The target is Pyridoxamine 5'-phosphate oxidase N-terminal domain-containing protein, from Candidatus Roizmanbacteria.

Target sequence: MKNTKQRLLEYLKGLKFMSVATHDKHLWTAWVYYVIDDDFNLYFVSQPDTDHCKSILKNGEIACAIADSHQNVTDKKVGIQLYGTASQLTDLQQLRWMLNLWNKVNPGIDKIINLKNIQKKIIKSRVFKVVPQKIKWFNEELYKEKEFEVFHF

Starting minibinder sequence: SDDDEDLSLEEMIEELEKLIPLMAEELRKVKEEAKKTGDEETFKMAAEMAEILMILKAKLAQYKAQQ

Predicted starting complex, target first:
């Protein structure tokens, strides 16, 4: 049987979309698409000159809200409140290193996959990483009258 | 123009959808080797590969959202 932390990870992997709250001089919010790794880090792509990214680059402290936006008022409530730190990943030396290594250990892979054009497009990538410190998982069915569990990272 | 054409949105999605599973399998192999040997350099390689895989996944998600 899976513990509740593993169930939380599965819940987050099943969603795509989150609200990110940022703060530099004033509060701001934005919607982003995210992916999550097995350590609960979230990744999203945004242009650094957007308001939320400018805020992150000056003050990485963020909060996120994540839920399925199609919940009806009669559904059992499920959702996430997250506190953590966001930063822009440093470009892309790792990506160049990895693709070079991979071509070395898999000769001919560039004939199957257009690595050169992937690398060119991805090198200009603006990926931000969210490292969670605290996640509240509201789940009415799982927690009933307790409503939520808090996870610390 | 020259030989170097930019991939379209659909072409980028297709290429990433080919690359990501292959990289995930290579990551699995490197993690297995790291556990087997206990080698710190191999664990470091796995961590770097894992973050690169997340960059590719984040980019794929962005491209799909633009469709």
């Amino acid at each position: 049987m899976k513990n509740t932390k593993q169930r939380l990870l599965e819940y987050l992997k099943g969603l795509k979309f989150m609200s990110v709250a940022t703060h530099d001089k004033h509060l701001w919010t934005a919607w982003v698409y995210y992916v999550i790794d097995d350590d609960f880090n979230l990744y999203f792509v945004s242009q650094p000159d957007t308001d939320h990214c400018k805020s992150i680059l000056k003050n990485g402290e963020i909060a996120c809200a994540i839920a399925d936006s199609h919940q009806n008022v009669t559904d059992k409530k499920v959702g996430i409140q997250l506190y953590g730190t966001a930063s822009q990943l440093t470009d892309l030396q790792q990506l160049r290193w990895m693709l070079n290594l991979w071509n070395k250990v898999n000769p001919g892979i560039d004939k199957i996959i257009n690595l050169k054009n992937i690398q060119k497009k991805i090198i200009k990538s603006r990926v931000f990483k969210v490292v969670p410190q605290k996640i509240k998982w509201f789940n009415e069915e799982l927690y009933k009258e307790k409503e939520f569990e808090v996870f610390h990272f | 123009s020259d030989d170097d054409e930019d991939l379209s949105l659909e072409e980028m999605i297709e290429e990433l959808e080919k690359l990501i599973p292959l990289m995930a399998e290579e990551l699995r192999k490197v993690k297995e080797e790291a556990k087997k040997t206990g080698d710190e350099e191999t664990f470091k390689m796995a961590a770097e590969m894992a973050e690169i895989l997340m960059i590719l996944k984040a980019k794929l998600a962005q491209y799909k959202a633009q469709q």

Every structure here is a prediction, and every outcome is computed from those structures rather than measured.

## Mutant 1

What does M49→W + E51→H, in the binder's second helix, do to the starting design, our first template?

Predicted affinity decreases sharply. In the template, M49 rests against target M98, while E51 touches target L89 and forms a salt bridge with K129. The mutant cannot be placed reliably, so its contacts are unknown. Tryptophan may be too bulky, and histidine probably gives up the charge pairing, but the two effects cannot be separated. Neither mutation is kept.

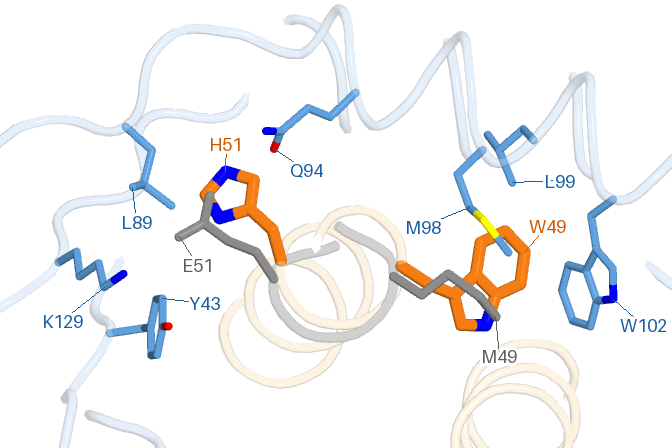
M49→W + E51→H laid onto the template's pose near target L89, M98 and K129, with old side chains gray, new ones orange and target residues blue. Here and below, any dashes link polar atoms that lie close in one sampled model; some don't hold up in repeat predictions, and the text doesn't count them.

## Mutant 2

How does L22→G, in the first helix, fare?

It is disfavored by the calculation. Binder L22 lies against target W102, whereas glycine has no side chain and makes no lasting contact. Binder L19 also leaves W102, and K18 loses its hydrogen bond to the target's I112 backbone. New contacts appear elsewhere, but they seem not to repay the lost hydrophobic cover, and glycine may also loosen the helix. L22 stays.

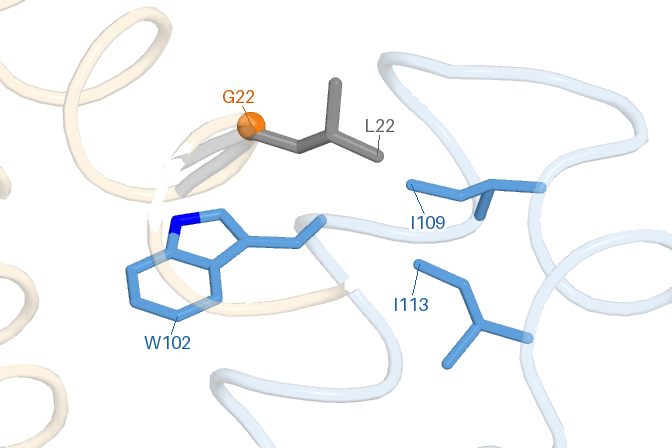
L22→G beside target W102, I109 and I113.

## Mutant 3

Does A65→I, near the end of the second helix, change the prediction?

The result is about the same. Both alanine and isoleucine touch target Y33, so the larger side chain finds no new partner, although binder L22 picks up target I109. Extra bulk apparently adds little here, and the template is unchanged.

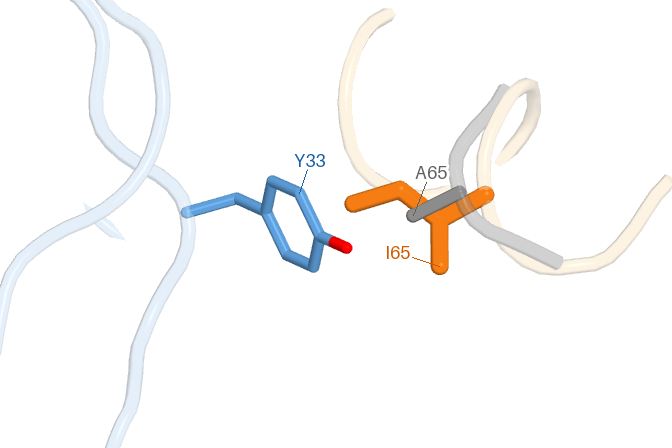
A65→I beside target Y33.

## Mutant 4

What follows from M23→F in the first helix?

This mutant comes out ahead in the prediction. Methionine reaches only target W102, while phenylalanine keeps that contact and extends to M98 and L99. A broad, rigid ring plausibly covers this hydrophobic face of the target helix better than a thin, flexible chain. M23→F enters the template.

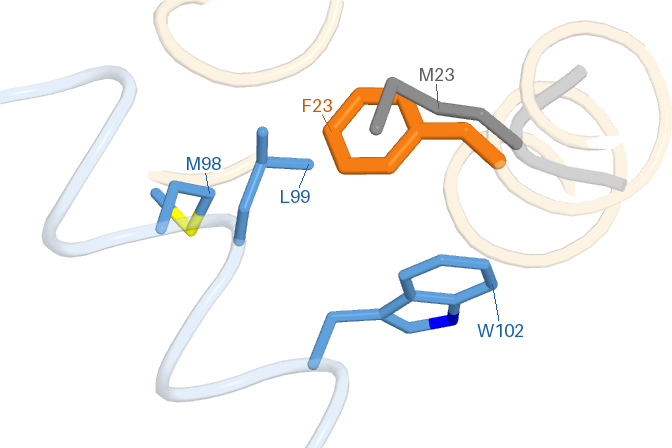
M23→F with target M98, L99 and W102.

## Mutant 5

What happens when K18→E reverses a charge in the first helix?

The calculation strongly disfavors it. Binder K18 donates a hydrogen bond to the backbone of target I112. Glutamate touches target I113 but cannot donate that bond, and its negative charge is a poor match for a carbonyl oxygen. Binder F23 also slips off target L99. The missing donor is a likely cause, and lysine is retained.

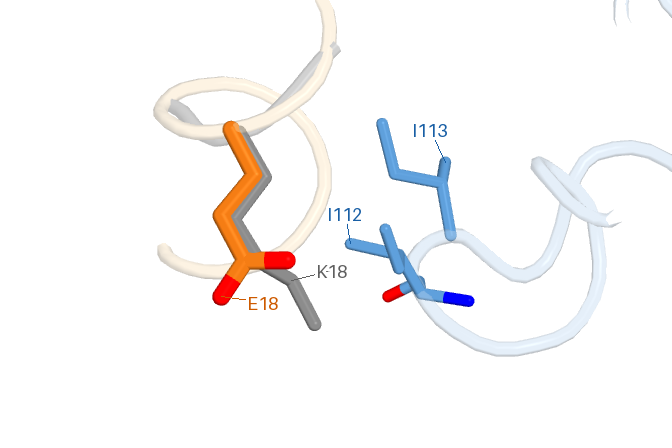
K18→E beside target I112 and I113.

## Mutant 6

How does E15→L, also in the first helix, compare with the template?

Predicted affinity decreases. Binder E15 hydrogen-bonds to the target's N114 backbone and lies against N114 and I118. Leucine touches I113 and I118, but its side chain cannot hydrogen-bond. Binder K18 loses its bond to I112 too, while F23 and E26 leave target L99 and W102, respectively. Despite a new salt bridge from binder D2 to target K120, the result suggests that this stretch of target backbone needs a polar partner. E15 remains.

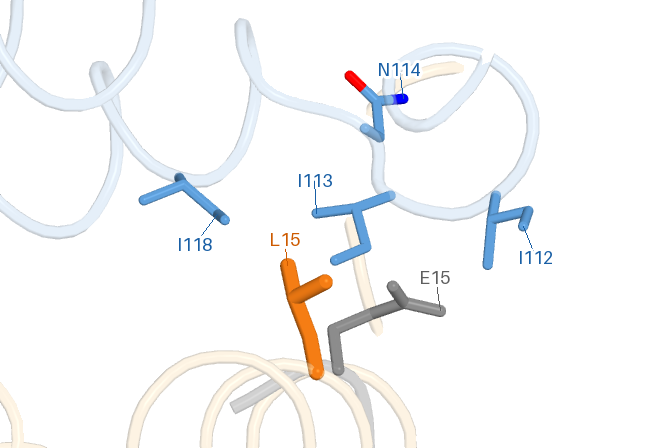
E15→L among target I112, I113, N114 and I118.

## Mutant 7

What is the effect of A61→V in the second helix?

The mutant is favored by the calculation. Alanine only grazes target V35, whereas valine sits against both V35 and Y33 on a target strand. Its added methyl groups probably fill a small hydrophobic gap. The backbone of binder E5 also gains a hydrogen bond to target N117. The template takes on A61→V.

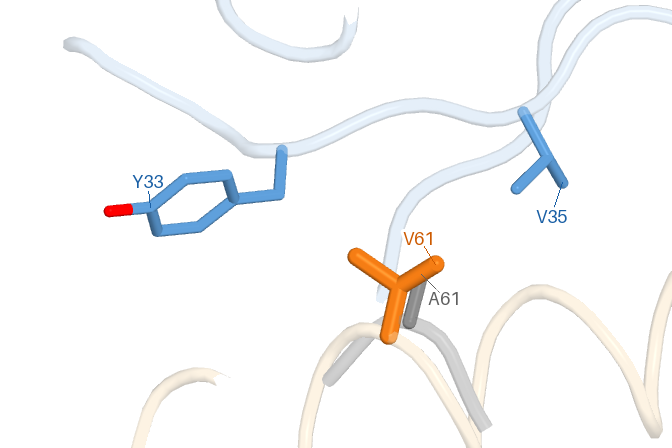
A61→V against target Y33 and V35.

## Mutant 8

Where does K59→F, in the second helix, leave the design?

Predicted affinity increases. Lysine lies along target V45, I122 and S125 and hydrogen-bonds to S125. Phenylalanine gives up that bond but keeps those neighbors and adds V127. Since the surroundings are mostly hydrophobic, a ring likely suits them better than a charged group. Other contacts shift as well: binder A58 gains target Y43, for example, and L19 loses I118. K59→F is carried forward.

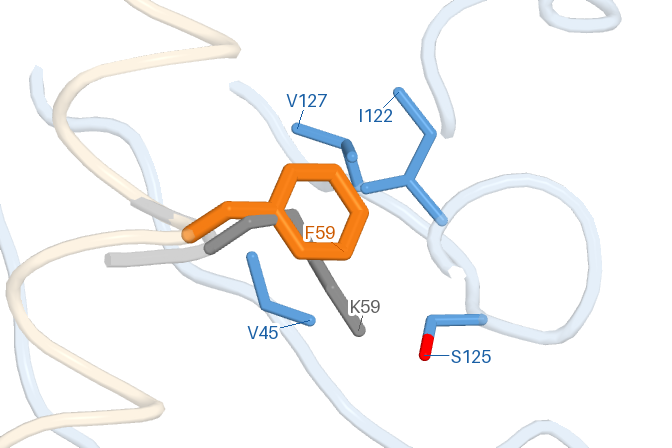
K59→F among target V45, I122, S125 and V127.

## Mutant 9

What does E15→Q do in the first helix?

The prediction barely moves. Glutamine keeps glutamate's hydrogen bond to the target's N114 backbone and its contact with I118. It also touches I113 and bonds to the I112 backbone, while binder K18 loses its own bond there. Read alongside E15→L, this suggests that hydrogen bonding matters more than negative charge at position 15. The template keeps E15.

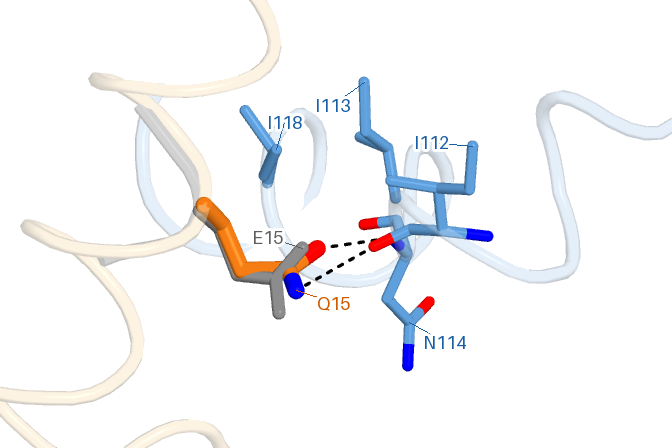
E15→Q with target I112, I113, N114 and I118.

## Mutant 10

How does the calculation treat A58→Y in the second helix?

It comes out far behind. Alanine sits against target Y43. Tyrosine instead touches target Y33, Y34, V35, F44 and V45 and hydrogen-bonds to the V45 backbone. That looks like a richer interface, yet binder F23 loses target M98 and L99. The large ring may wedge against the target's strands and shift the binder, spoiling the fit elsewhere. Alanine is kept.

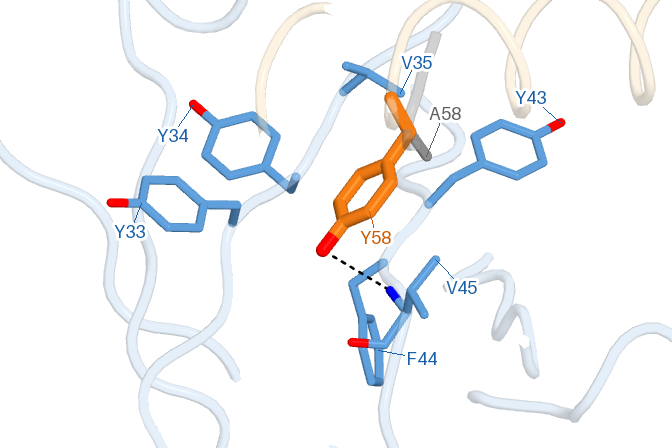
A58→Y amid target Y33, Y34, V35, Y43, F44 and V45.

## Mutant 11

Does D3→S, in the binder's N-terminal loop, matter?

Predicted affinity is essentially unchanged. Neither aspartate nor serine holds a persistent contact with the target in this comparison, so removing the charge has little to act on. The mutation is not adopted.

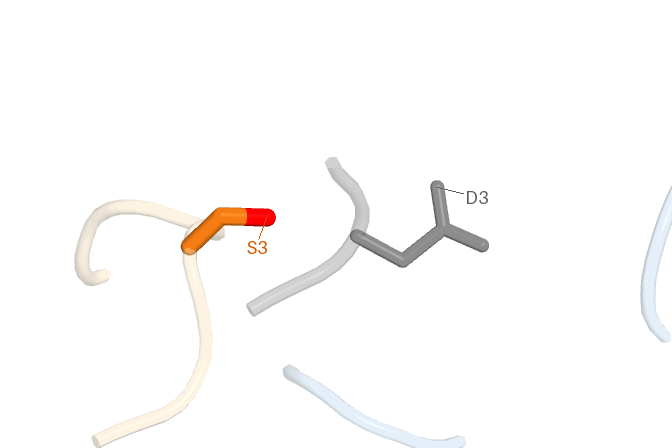
D3→S, with the old binder laid onto the new pose and no target residue near enough to draw.

## Mutant 12

What comes of E48→R + Q62→Y, both in the second helix?

The pair comes out ahead in the prediction. Binder E48 hydrogen-bonds to target Q94, whereas arginine only brushes Q94, W97 and M98. At position 62, tyrosine keeps glutamine's contact with target V45 and adds a hydrogen bond to Q47. A ring with a polar tip seems well matched to these neighbors, but neither mutation is tested alone, so the gain belongs to the pair. Both join the template.

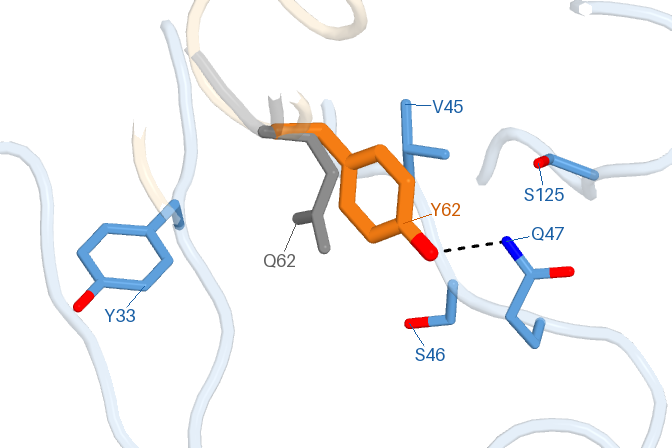
Q62→Y near target Y33, V45, S46, Q47 and S125.

## Mutant 13

What about D3→H in the N-terminal loop?

The calculation shows no clear preference. In the current template, the backbone of binder D3 hydrogen-bonds to target K120, while histidine makes no lasting contact. That bond comes and goes between models and probably contributes little. D3 stays.

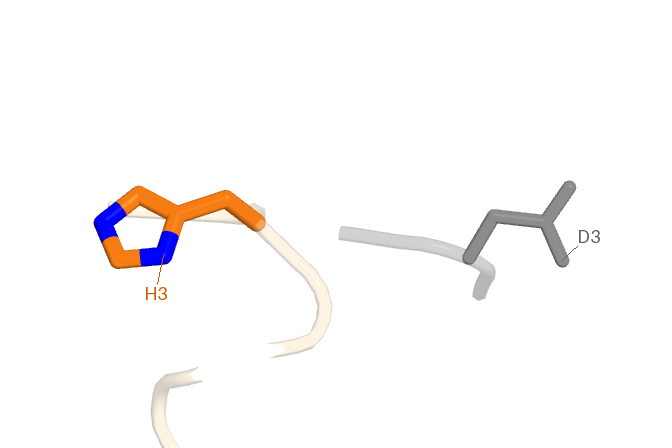
D3→H, with the old binder laid onto the new pose and no target residue in drawing range.

## Mutant 14

How does M12→Q + L22→W, in the first helix, turn out?

This combination is disfavored by the calculation. Binder M12 touches target I118 and K121, but glutamine retains only K121. Tryptophan at 22 stays on target W102 and trades I113 for N106. Binder L7 and F23 also lose contacts. Each mutation gives up a hydrophobic partner, so either or both could be responsible. The template is left as it is.

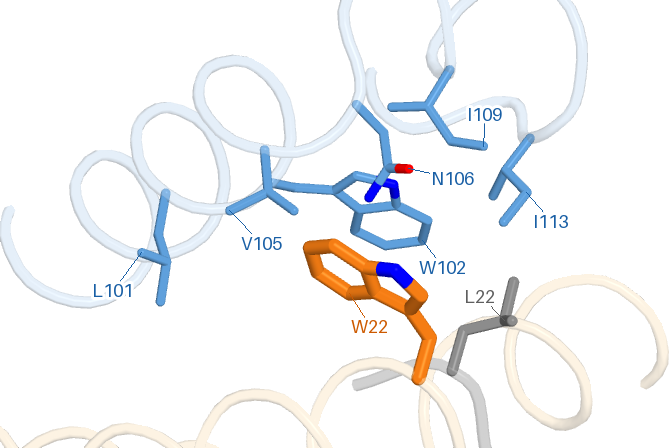
L22→W near target W102, N106, I109 and I113.

## Mutant 15

Does K18→R, in the first helix, make a difference?

The mutant comes out level with the template. Like lysine, arginine hydrogen-bonds to the target's I112 backbone and lies against I113. Together with K18→E, this points to a need for a long, positively charged donor, which either residue supplies. Lysine remains.

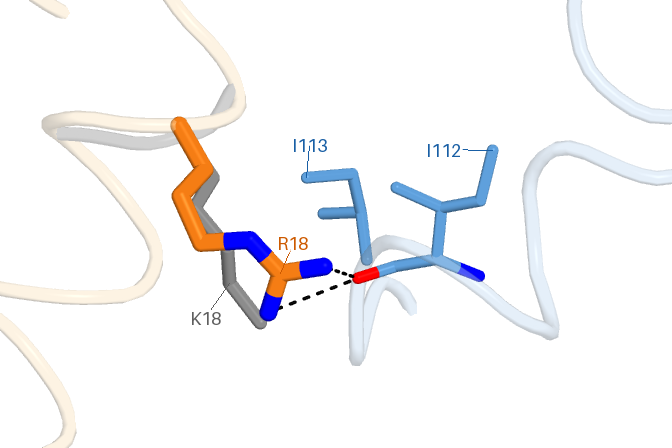
K18→R beside target I112 and I113.

## Mutant 16

What is the outcome of L56→K in the second helix?

Predicted affinity decreases steeply. Binder L56 makes only glancing contact with target L95, and the mutant yields no trustworthy pose, so the contacts do not explain the loss. Lysine may put a charge in a hydrophobic spot or disturb the packing between the binder's own helices. Leucine is retained.

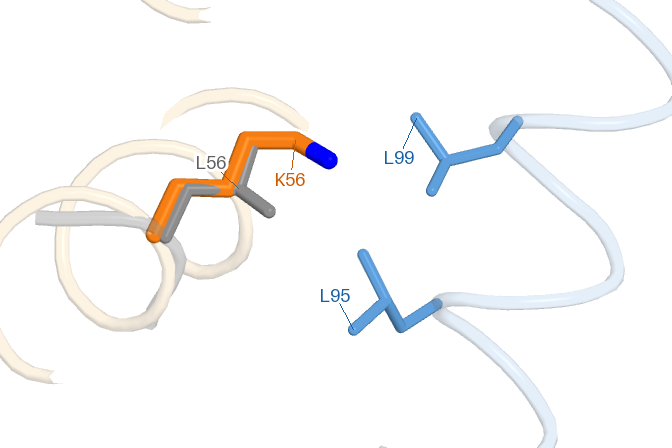
L56→K laid onto the template's pose, near target L95 and L99.

## Mutant 17

What does D2→E do in the N-terminal loop?

It leaves the prediction much as it was. Neither residue settles against the target, and lengthening an acidic side chain in a probably mobile tail changes little. The template keeps D2.

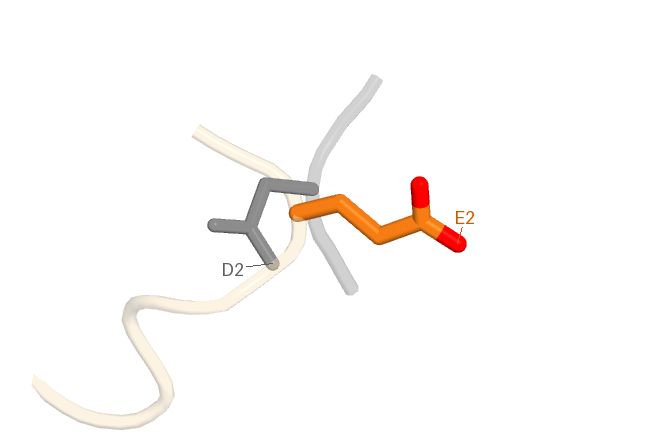
D2→E, with no target residue close enough to be shown.

## The resulting design

The best design is mutant 12, which carries M23→F + E48→R + K59→F + A61→V + Q62→Y. It comes out far ahead of the start in the prediction, and its interface is modelled with confidence.

Final sequence: SDDDEDLSLEEMIEELEKLIPLFAEELRKVKEEAKKTGDEETFKMAARMAEILMILKAFLVYYKAQQ

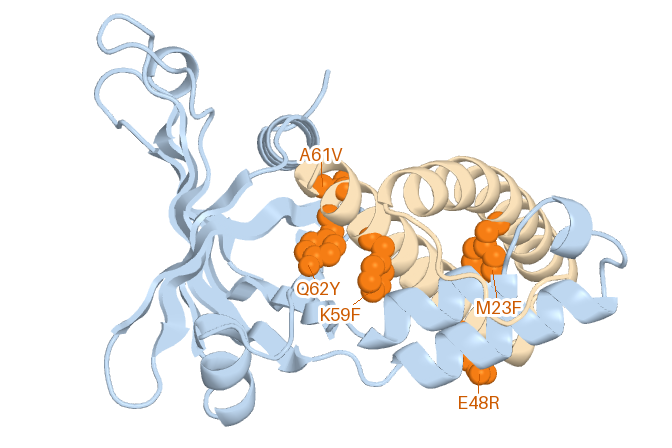
The final complex, with the target pale blue, the binder pale orange and side chains that differ from the start as orange spheres.

## What the predictions favor

The predictions favor hydrophobic cover over the target's helices and strands. Binder L19, L22 and F23 gather around target W102, with the ring at 23 extending to M98 and L99. An aromatic residue at binder 59 suits target V45, I122 and V127, and valine at 61 fits against Y33 and V35. Binder M12, I52, M54 and I55 add further packing, though none is tested alone.

The target's backbone at I112 and N114 appears to need polar partners: lysine or arginine at binder 18, and glutamate or glutamine at 15. R48 and Y62 are favored as a pair, and the modelled interface retains the salt bridge from binder E51 to target K129.

The calculations advise against glycine at binder 22, leucine at 15, glutamate at 18 and lysine at 56, and against the pairs M49→W + E51→H and M12→Q + L22→W. Position 58 seems best kept small, even though tyrosine there touches more of the target. The mutations tried at 2, 3 and 65 make little predicted difference.